# Substitutions in a minibinder against a CBS domain protein

The target was a CBS domain containing protein from Gammaproteobacteria.

Target sequence: MNVSDIMSKTVHTVSPEETLAELRNIFAEVHYHHLLVEQDDLLVGIVSDRDVLAHLSPFAGTEQERACDRNLLELTVRDIMSDSIITIDPDTLIDCASILLLENHISCLPVVDESNRIVGILSWKDILQYHVYGIDNTLDC

Starting binder sequence: SLSREELRRVLEASAEKLRELFKEFLEMLDEAERRGDDEAVRRIEEAVREDFRLFVAVKRRLRALQ

This is the structural model for those sequences.
């Protein structure tokens, strides 16, 4: 059973040139905690809602906002993203992907093809849903 | 002194109990995400990690018995 059988194929990506202000707005509208960074159809990084929070002043966007707080909002995805990314391919076994998530203390894995193009994303939730509702249960009948 | 077949049944029962627990985790995750409770999400993800490690080990042992 391969990652491509259970992964999310619709992936929301951002460019390295988007700002922290734009990132904050995206994370406010969605339920997922990571965005893949894509440039020229290639995966170049990953950024989390925690990365955004780590770089924002608590005063940004409030009446107490200072000029230095606004300058933080002009930081880009490239400035804060992780470019040291653990990825997998679509043919990776689900059990192998699970070990990678466990060993590296991460909650998702970008899925890329041989050319490093994004083809999907695999999360802990996808793996759990597979084991609860997937074909594994039919093999036990 | 468990036989091969008895061990298989114990491992299968353990896997099923863990799948039921994962269903509860998924429901809790969905609720925490819906209300925007990031601390609850992190706590739930931490809690599931050790149970999932056990599940992987159980599945590997079942495969070895086949």
């Amino acid at each position: 059973m391969n990652v491509s059988d259970i992964m999310s194929k619709t992936v929301h990506t951002v460019s390295p040139e988007e700002t922290l202000a734009e990132l904050r707005n995206i994370f406010a509208e969605v339920h997922y905690h990571h965005l893949l960074v894509e440039q020229d159809d290639l995966l170049v990084g990953i950024v989390s809602d925690r990365d955004v929070l780590a770089h924002l002043s608590p005063f940004a966007g409030t009446e107490q906002e200072r000029a230095c707080d606004r300058n933080l909002l002009e930081l880009t995805v490239r400035d804060i993203m992780s470019d040291s990314i653990i990825t997998i391919d679509p043919d990776t076994l689900i059990d192998c992907a699970s070990i990678l998530l466990l060993e590296n203390h991460i909650s998702c894995l970008p899925v890329v093809d041989e050319s490093n193009r994004i083809v999907g994303i695999l999360s802990w939730k996808d793996i759990l849903q597979y084991h609860v509702y997937g074909i594994d249960n039919t093999l036990d009948c | 002194s468990l036989s091969r077949e008895e061990l298989r049944r114990v491992l299968e029962a353990s896997a099923e109990k863990l799948r039921e627990l994962f269903k509860e985790f998924l429901e809790m995750l969905d609720e925490a995400e819906r209300r925007g409770d990031d601390e609850a999400v992190r706590r739930i993800e931490e809690a599931v990690r050790e149970d999932f490690r056990l599940f992987v080990a159980v599945k590997r042992r079942l495969r070895a018995l086949q």

All structures and binding outcomes here were computed from modelled interfaces, and none was measured.

## Helix 2 and the surface around target Leu128 and His131

The first mutant, F52I, replaced a ring on binder helix 2 that lay among target Ser98, Leu102, Trp124, Ile127, Leu128 and His131. The substitution impaired predicted binding relative to the starting design, which remained the parent. The mutant could not be placed reliably on the target, perhaps because a short, branched side chain could not fill this broad, largely hydrophobic site.

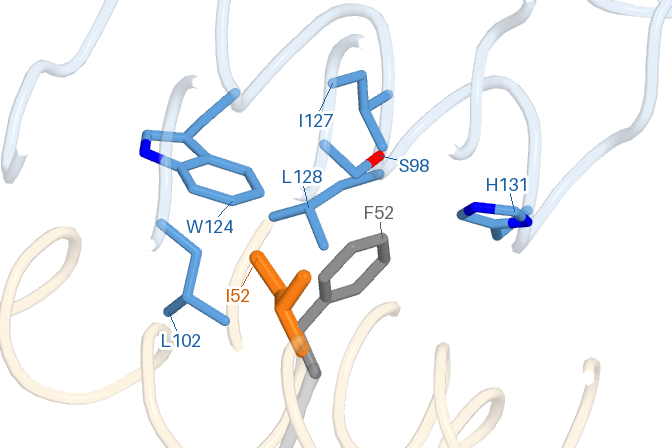
F52I, with the old side chain in gray, the new one in orange, and target Ser98, Leu102, Trp124, Ile127, Leu128 and His131 in blue. The close-ups each come from a single predicted structure, whose polar contacts are dashed; a bond that most other predictions lack is treated as absent in the text.

One turn along, F55S removed a ring that rested against target His131. For this mutant, binding was predicted to deteriorate. Serine only grazed the histidine, and binder Lys23 lost target Tyr133. Binder Phe22 picked up His131, but apparently could not make up for the lost packing.

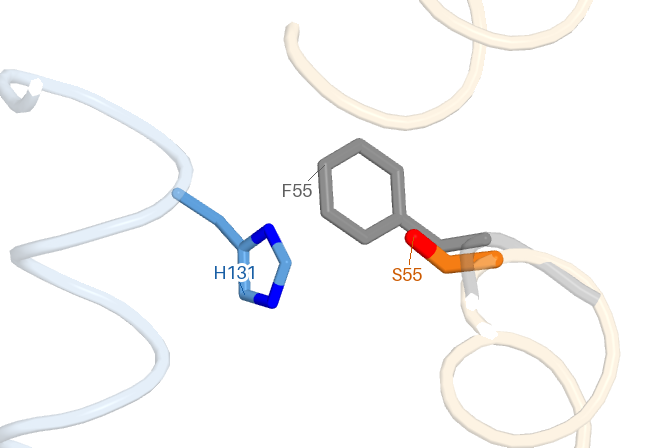
F55S beside target His131.

K59F changed another helix 2 residue that leaned on target His131. Predicted binding held steady against the parent. The phenylalanine lay against target Asp95 instead, while binder Leu26 lost target Lys125. It looked like an even trade, and it was not kept.

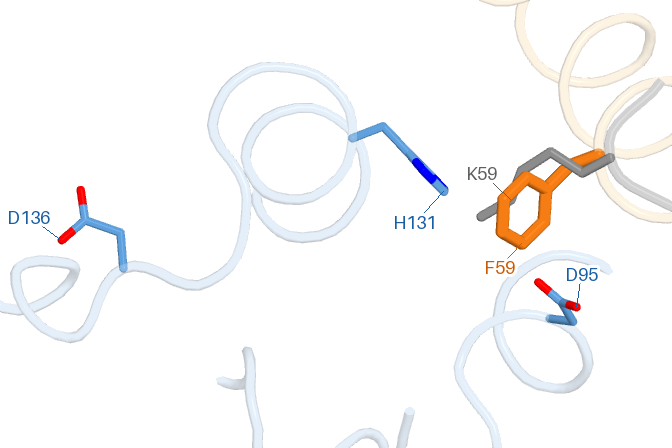
K59F with target Asp95, His131 and Asp136.

## The flank of helix 1

E16K/F25Y altered two helix 1 residues, neither in steady contact with the target. With both included, the binder was expected to outbind the parent, and it became the new parent. Lys16 made no lasting contact and Tyr25 just brushed target Leu128. Elsewhere, binder Glu45 gained a hydrogen bond to target Ser107, and binder Arg63 lost its salt bridge to target Asp95. The contacts offered no clear explanation, and neither substitution could be credited alone.

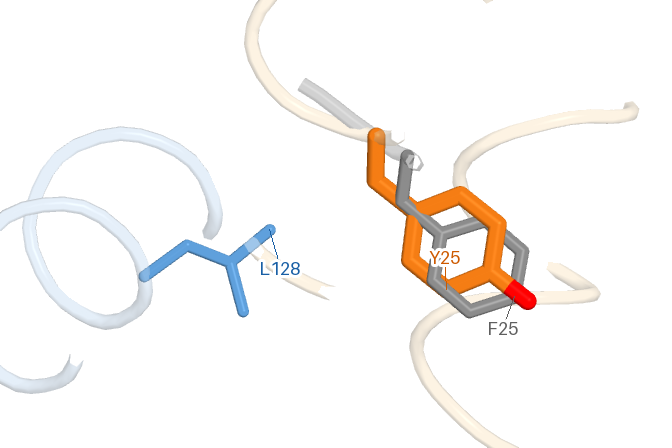
F25Y near target Leu128.

## Helix 2 along target Leu102, Trp124 and Asp95

R49N shortened a helix 2 arginine that lay across target Leu102 and Trp124. It weakened modelled binding. Asparagine scarcely reached Leu102 and lost Trp124, suggesting that the long aliphatic stem of arginine had supplied useful packing. Binder Asp38 and Val41 also came away from target His33.

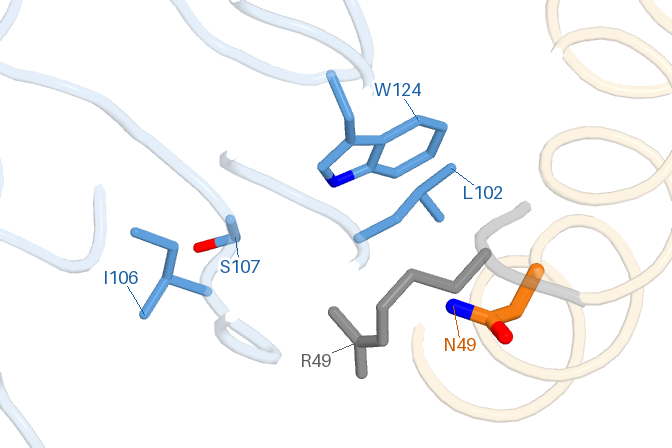
R49N with target Leu102, Ile106, Ser107 and Trp124.

F52N/R60M replaced both the ring seated among target Ser98, Leu102, Trp124, Ile127 and His131 and an arginine that skimmed target Ile99. Binding was predicted to stay about the same. However, the binder took a different pose in which neither new residue held a contact, so this was no evidence that asparagine suited the hydrophobic site. The parent was retained.

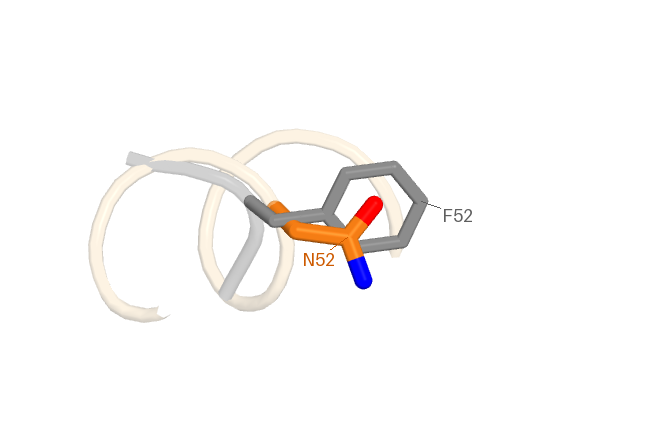
F52N, with the old binder laid onto the new pose and no target residue close enough to draw.

R53N changed an arginine that packed against target Leu102 and hydrogen-bonded to its backbone. Computed binding stayed level with the parent. Asparagine kept the packing without the hydrogen bond, and the bond from binder Glu45 to target Ser107 also went, so neither bond seemed essential.

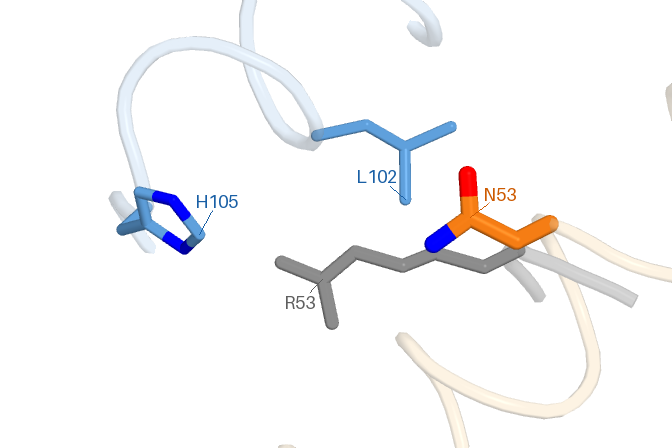
R53N beside target Leu102 and His105.

R49M returned to the arginine covering target Leu102 and Trp124. With methionine there, the binder was expected to track the parent closely. Met49 held on to Trp124, which binder Glu45 now touched too. The target His33 contacts disappeared just as in R49N, so the difference between the mutants more plausibly lay in reaching the tryptophan. Length seemed to matter more than charge, though the parent kept its arginine.

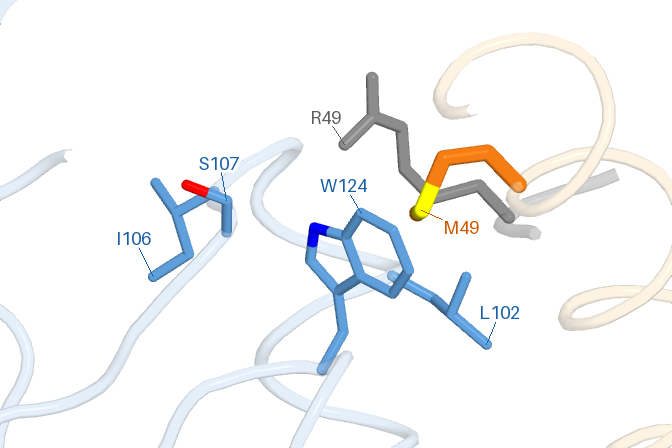
R49M with target Leu102, Ile106, Ser107 and Trp124.

K59R exchanged a lysine that, in this parent, formed a salt bridge with target Asp95. The substitution hardly moved predicted binding. Arginine preserved the bridge, as one would expect from its charge, and added packing against target His131 to no evident benefit.

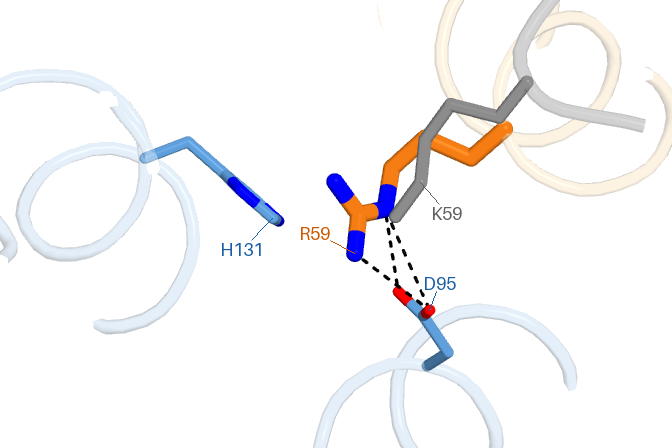
K59R with target Asp95 and His131.

## The face of helix 1 and the ends of helix 2

F22E put a carboxylate in place of a helix 1 ring that touched target Leu128. For this mutant, modelled binding persisted roughly unchanged. The pose changed, though, and Glu22 had no stable partner. A charge was probably unwelcome beside the leucine, and the result said little about whether the original pose could spare the ring.

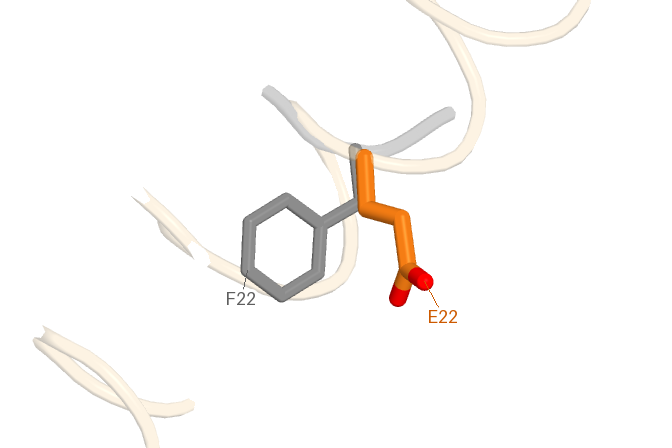
F22E, with the old binder superimposed on the new pose and no target residue near enough to show.

R42W/K59H altered both ends of helix 2. Binder Arg42 had paired with target Asp49 while lying against the like-charged Arg50, and binder Lys59 had paired with target Asp95. Predicted binding held steady. Trp42 hydrogen-bonded to Asp49 and packed against it, Arg50 and Leu53 of the target, while His59 met target Leu139. New packing and relief of repulsion may have offset the lost salt bridges. Neither substitution was carried forward.

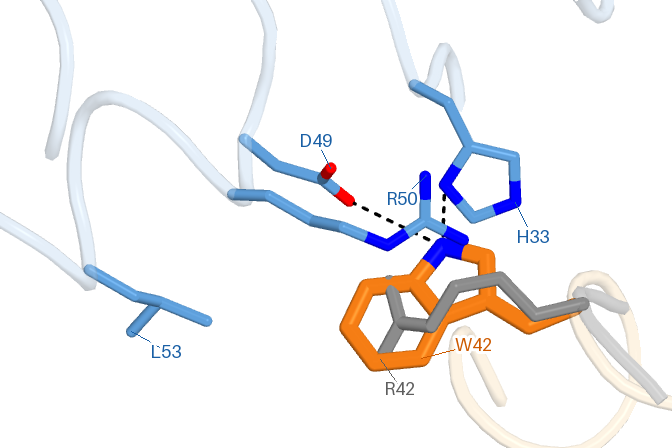
R42W with target His33, Asp49, Arg50 and Leu53.

R63V replaced an arginine near the binder's C terminus that only glanced off target Asp95. With valine there, the binder was expected to underperform the parent. Val63 had no steady contact, and binder Glu45 lost its bond to target Ser107, although R53N had tolerated that loss. Weaker long-range attraction to Asp95 was a possible cause, but the contacts did not settle it.

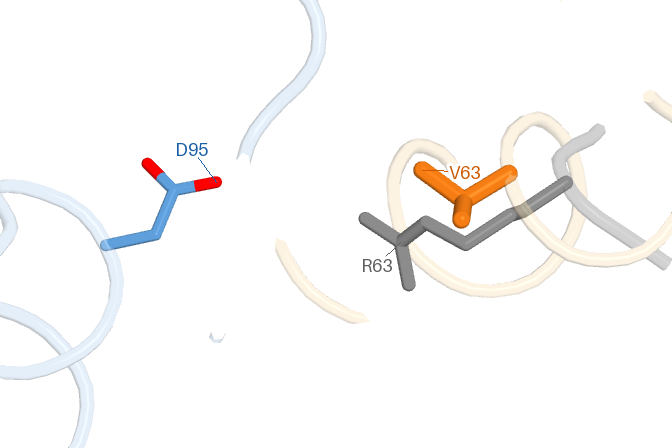
R63V near target Asp95.

L26Y enlarged a helix 1 leucine nestled among target Lys125, Leu128, Gln129 and Val132. It left computed binding about where it was. The binder again settled differently, with Tyr26 making no consistent contact, which suggested that the ring did not fit the leucine's site. The parent stayed as it was.

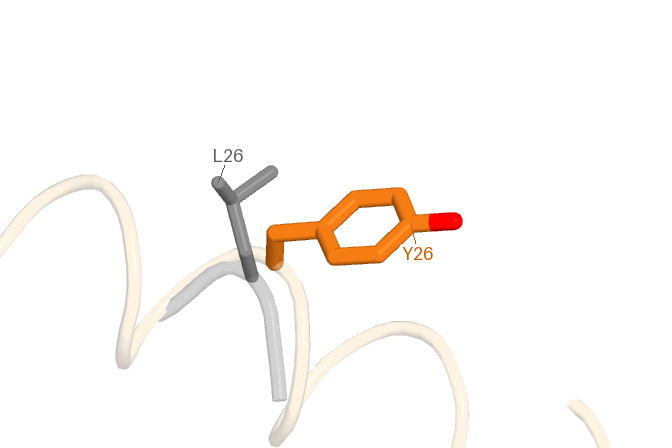
L26Y, with the old binder overlaid on the new pose and no target residue within drawing range.

Y25W/R42Y changed the tyrosine that brushed target Leu128 and the arginine beside target Asp49 and Arg50. For this pair, binding was predicted to decline. Trp25 found no steady partner, Tyr42 barely reached Arg50, and binder Asp38 lost target His33, although binder Leu62 gained target Leu139. Unlike tryptophan at 42, tyrosine offered little in return for the salt bridge. That may have been the cost, but Y25W could have contributed.

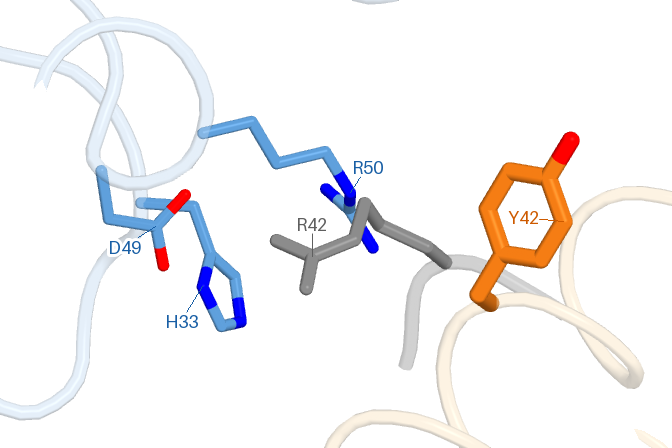
R42Y with target His33, Asp49 and Arg50.

F22L/K59A trimmed the ring on target Leu128 and the lysine bridging to target Asp95. Predicted binding fell far below the parent's. Leu22 still touched Leu128, Ala59 had no lasting contact, and binder Asp38 and Val41 left target His33. Other substitutions at each position had been tolerated, so shrinking both together may have been the problem, though their shares could not be separated.

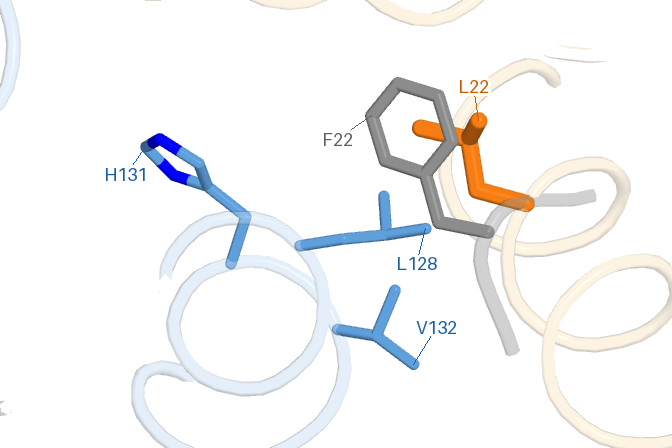
F22L with target Leu128, His131 and Val132.

## Around the binder's turn, facing target Lys125 and the His31 loop

L29F enlarged a helix 1 leucine that had no steady contact with the target. With this substitution, the binder was expected to outbind the parent, and it was carried forward. Phe29 reached target Lys125, probably laying its ring along the lysine's aliphatic stem. The seating also seemed to improve elsewhere: binder Phe22 gained target His131, binder Glu45 gained target Trp124, and binder Glu39 formed a salt bridge with target Arg50.

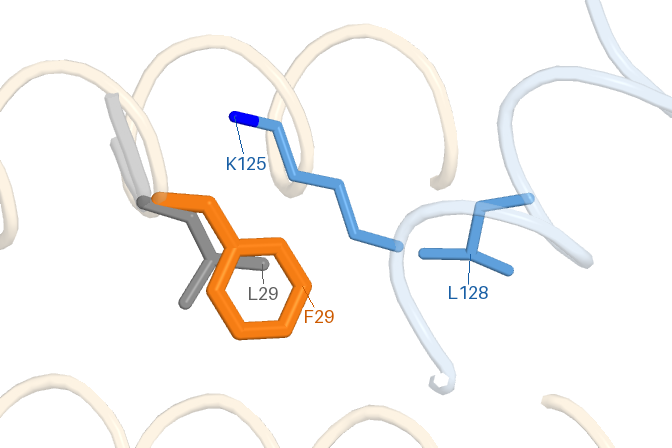
L29F with target Lys125 and Leu128.

D38H, at the start of helix 2, replaced an aspartate that sat close to the like charge of target Asp49. It improved predicted binding, and this mutant became the parent. His38 hydrogen-bonded to the backbone of target Phe27 and packed against target His31, Tyr32, His33 and Asp49. Binder Glu33 also reached target His31, and binder Glu46 hydrogen-bonded to target His105. The likely gain was twofold, with a repulsion removed and a polar ring fitted against a loop rich in aromatic residues.

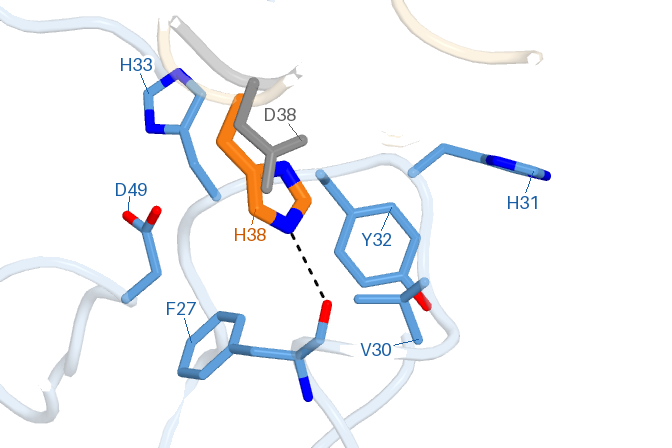
D38H with target Phe27, Val30, His31, Tyr32, His33 and Asp49.

## The target helix from Trp124 to Val132

F22M/R49Y replaced the ring now touching target Leu128 and His131, along with an arginine that lay on target Leu102, His105 and Trp124 and bonded to the Ile106 backbone. For this mutant, modelled binding deteriorated sharply. Met22 kept only Leu128. Tyr49 retained Leu102 and His105 and bonded to the Leu102 backbone, but lost Trp124 and Ile106, and binder Glu45 lost its bond to target Ser107. Losing the tryptophan echoed R49N and losing the ring echoed F22L/K59A, so either substitution or both could have been responsible.

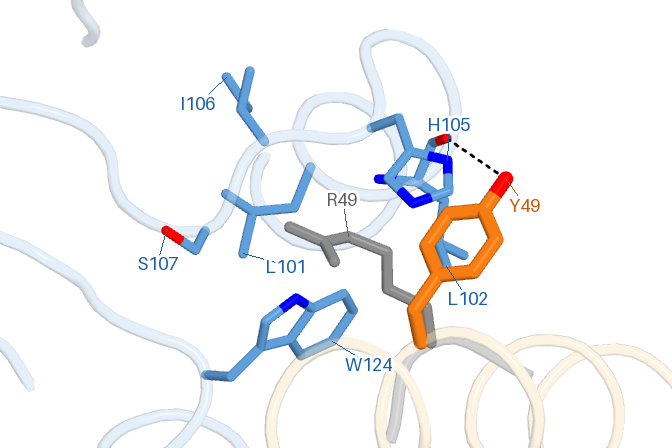
R49Y with target Leu101, Leu102, His105, Ile106, Ser107 and Trp124.

K23I changed a helix 1 lysine that rested on target Val132. Predicted binding dropped far below the parent's. The binder adopted another pose, with no steady contact from Ile23. A flexible lysine may have suited this spot better than a branched side chain, but its modest contact did not explain so large a loss.

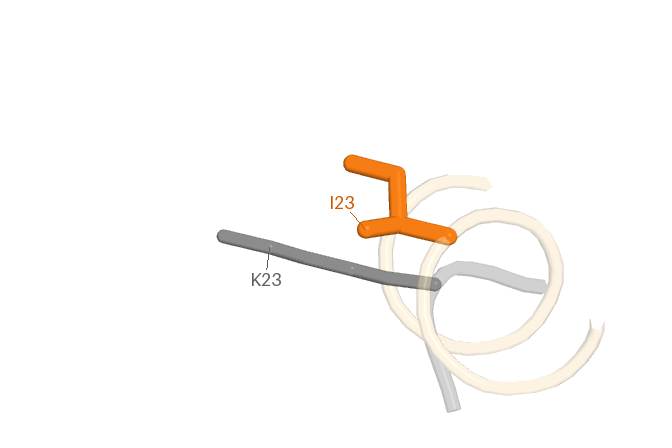
K23I, with the old binder laid over the new pose and no target residue close enough to appear.

## What the target wants from a binder

The best design carried E16K/F25Y/L29F/D38H. It was predicted to bind far better than the start, and its interface was modelled with confidence.

Final binder sequence: SLSREELRRVLEASAKKLRELFKEYLEMFDEAERRGDHEAVRRIEEAVREDFRLFVAVKRRLRALQ

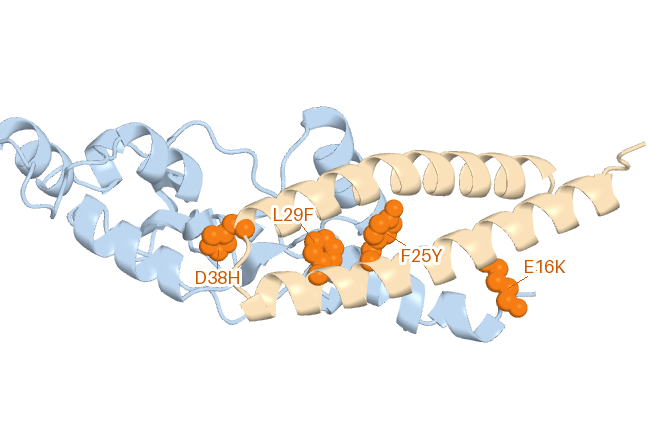
The whole final complex, with the target in pale blue, the binder in pale orange and the side chains that differ from the start as orange spheres.

The predictions favored a hydrophobic center built on binder Phe52, set among target Leu102, Trp124, Ile127 and Leu128, with binder Phe55 against target His131. Binder position 49 did best with a long, flexible side chain that reached target Trp124, either arginine or methionine. On helix 1, the favored pose had Phe22, Lys23 and Leu26 covering the target helix from Lys125 to Val132. Near the binder's turn, the models preferred phenylalanine at 29 against target Lys125, which also formed salt bridges with binder Asp30 and Glu33, and histidine at 38 against the target's His31 to His33 loop.

Binder positions 53 and 59 tolerated the single substitutions tried, and position 42 appeared to suit side chains that engaged target Asp49. The predictions argued against an acid at 38, isoleucine at 23 or 52, short polar residues at 49 or 55, and valine at 63. They also urged caution over Phe22 and Leu26, since every mutant that replaced either one changed pose or lost much of its predicted binding.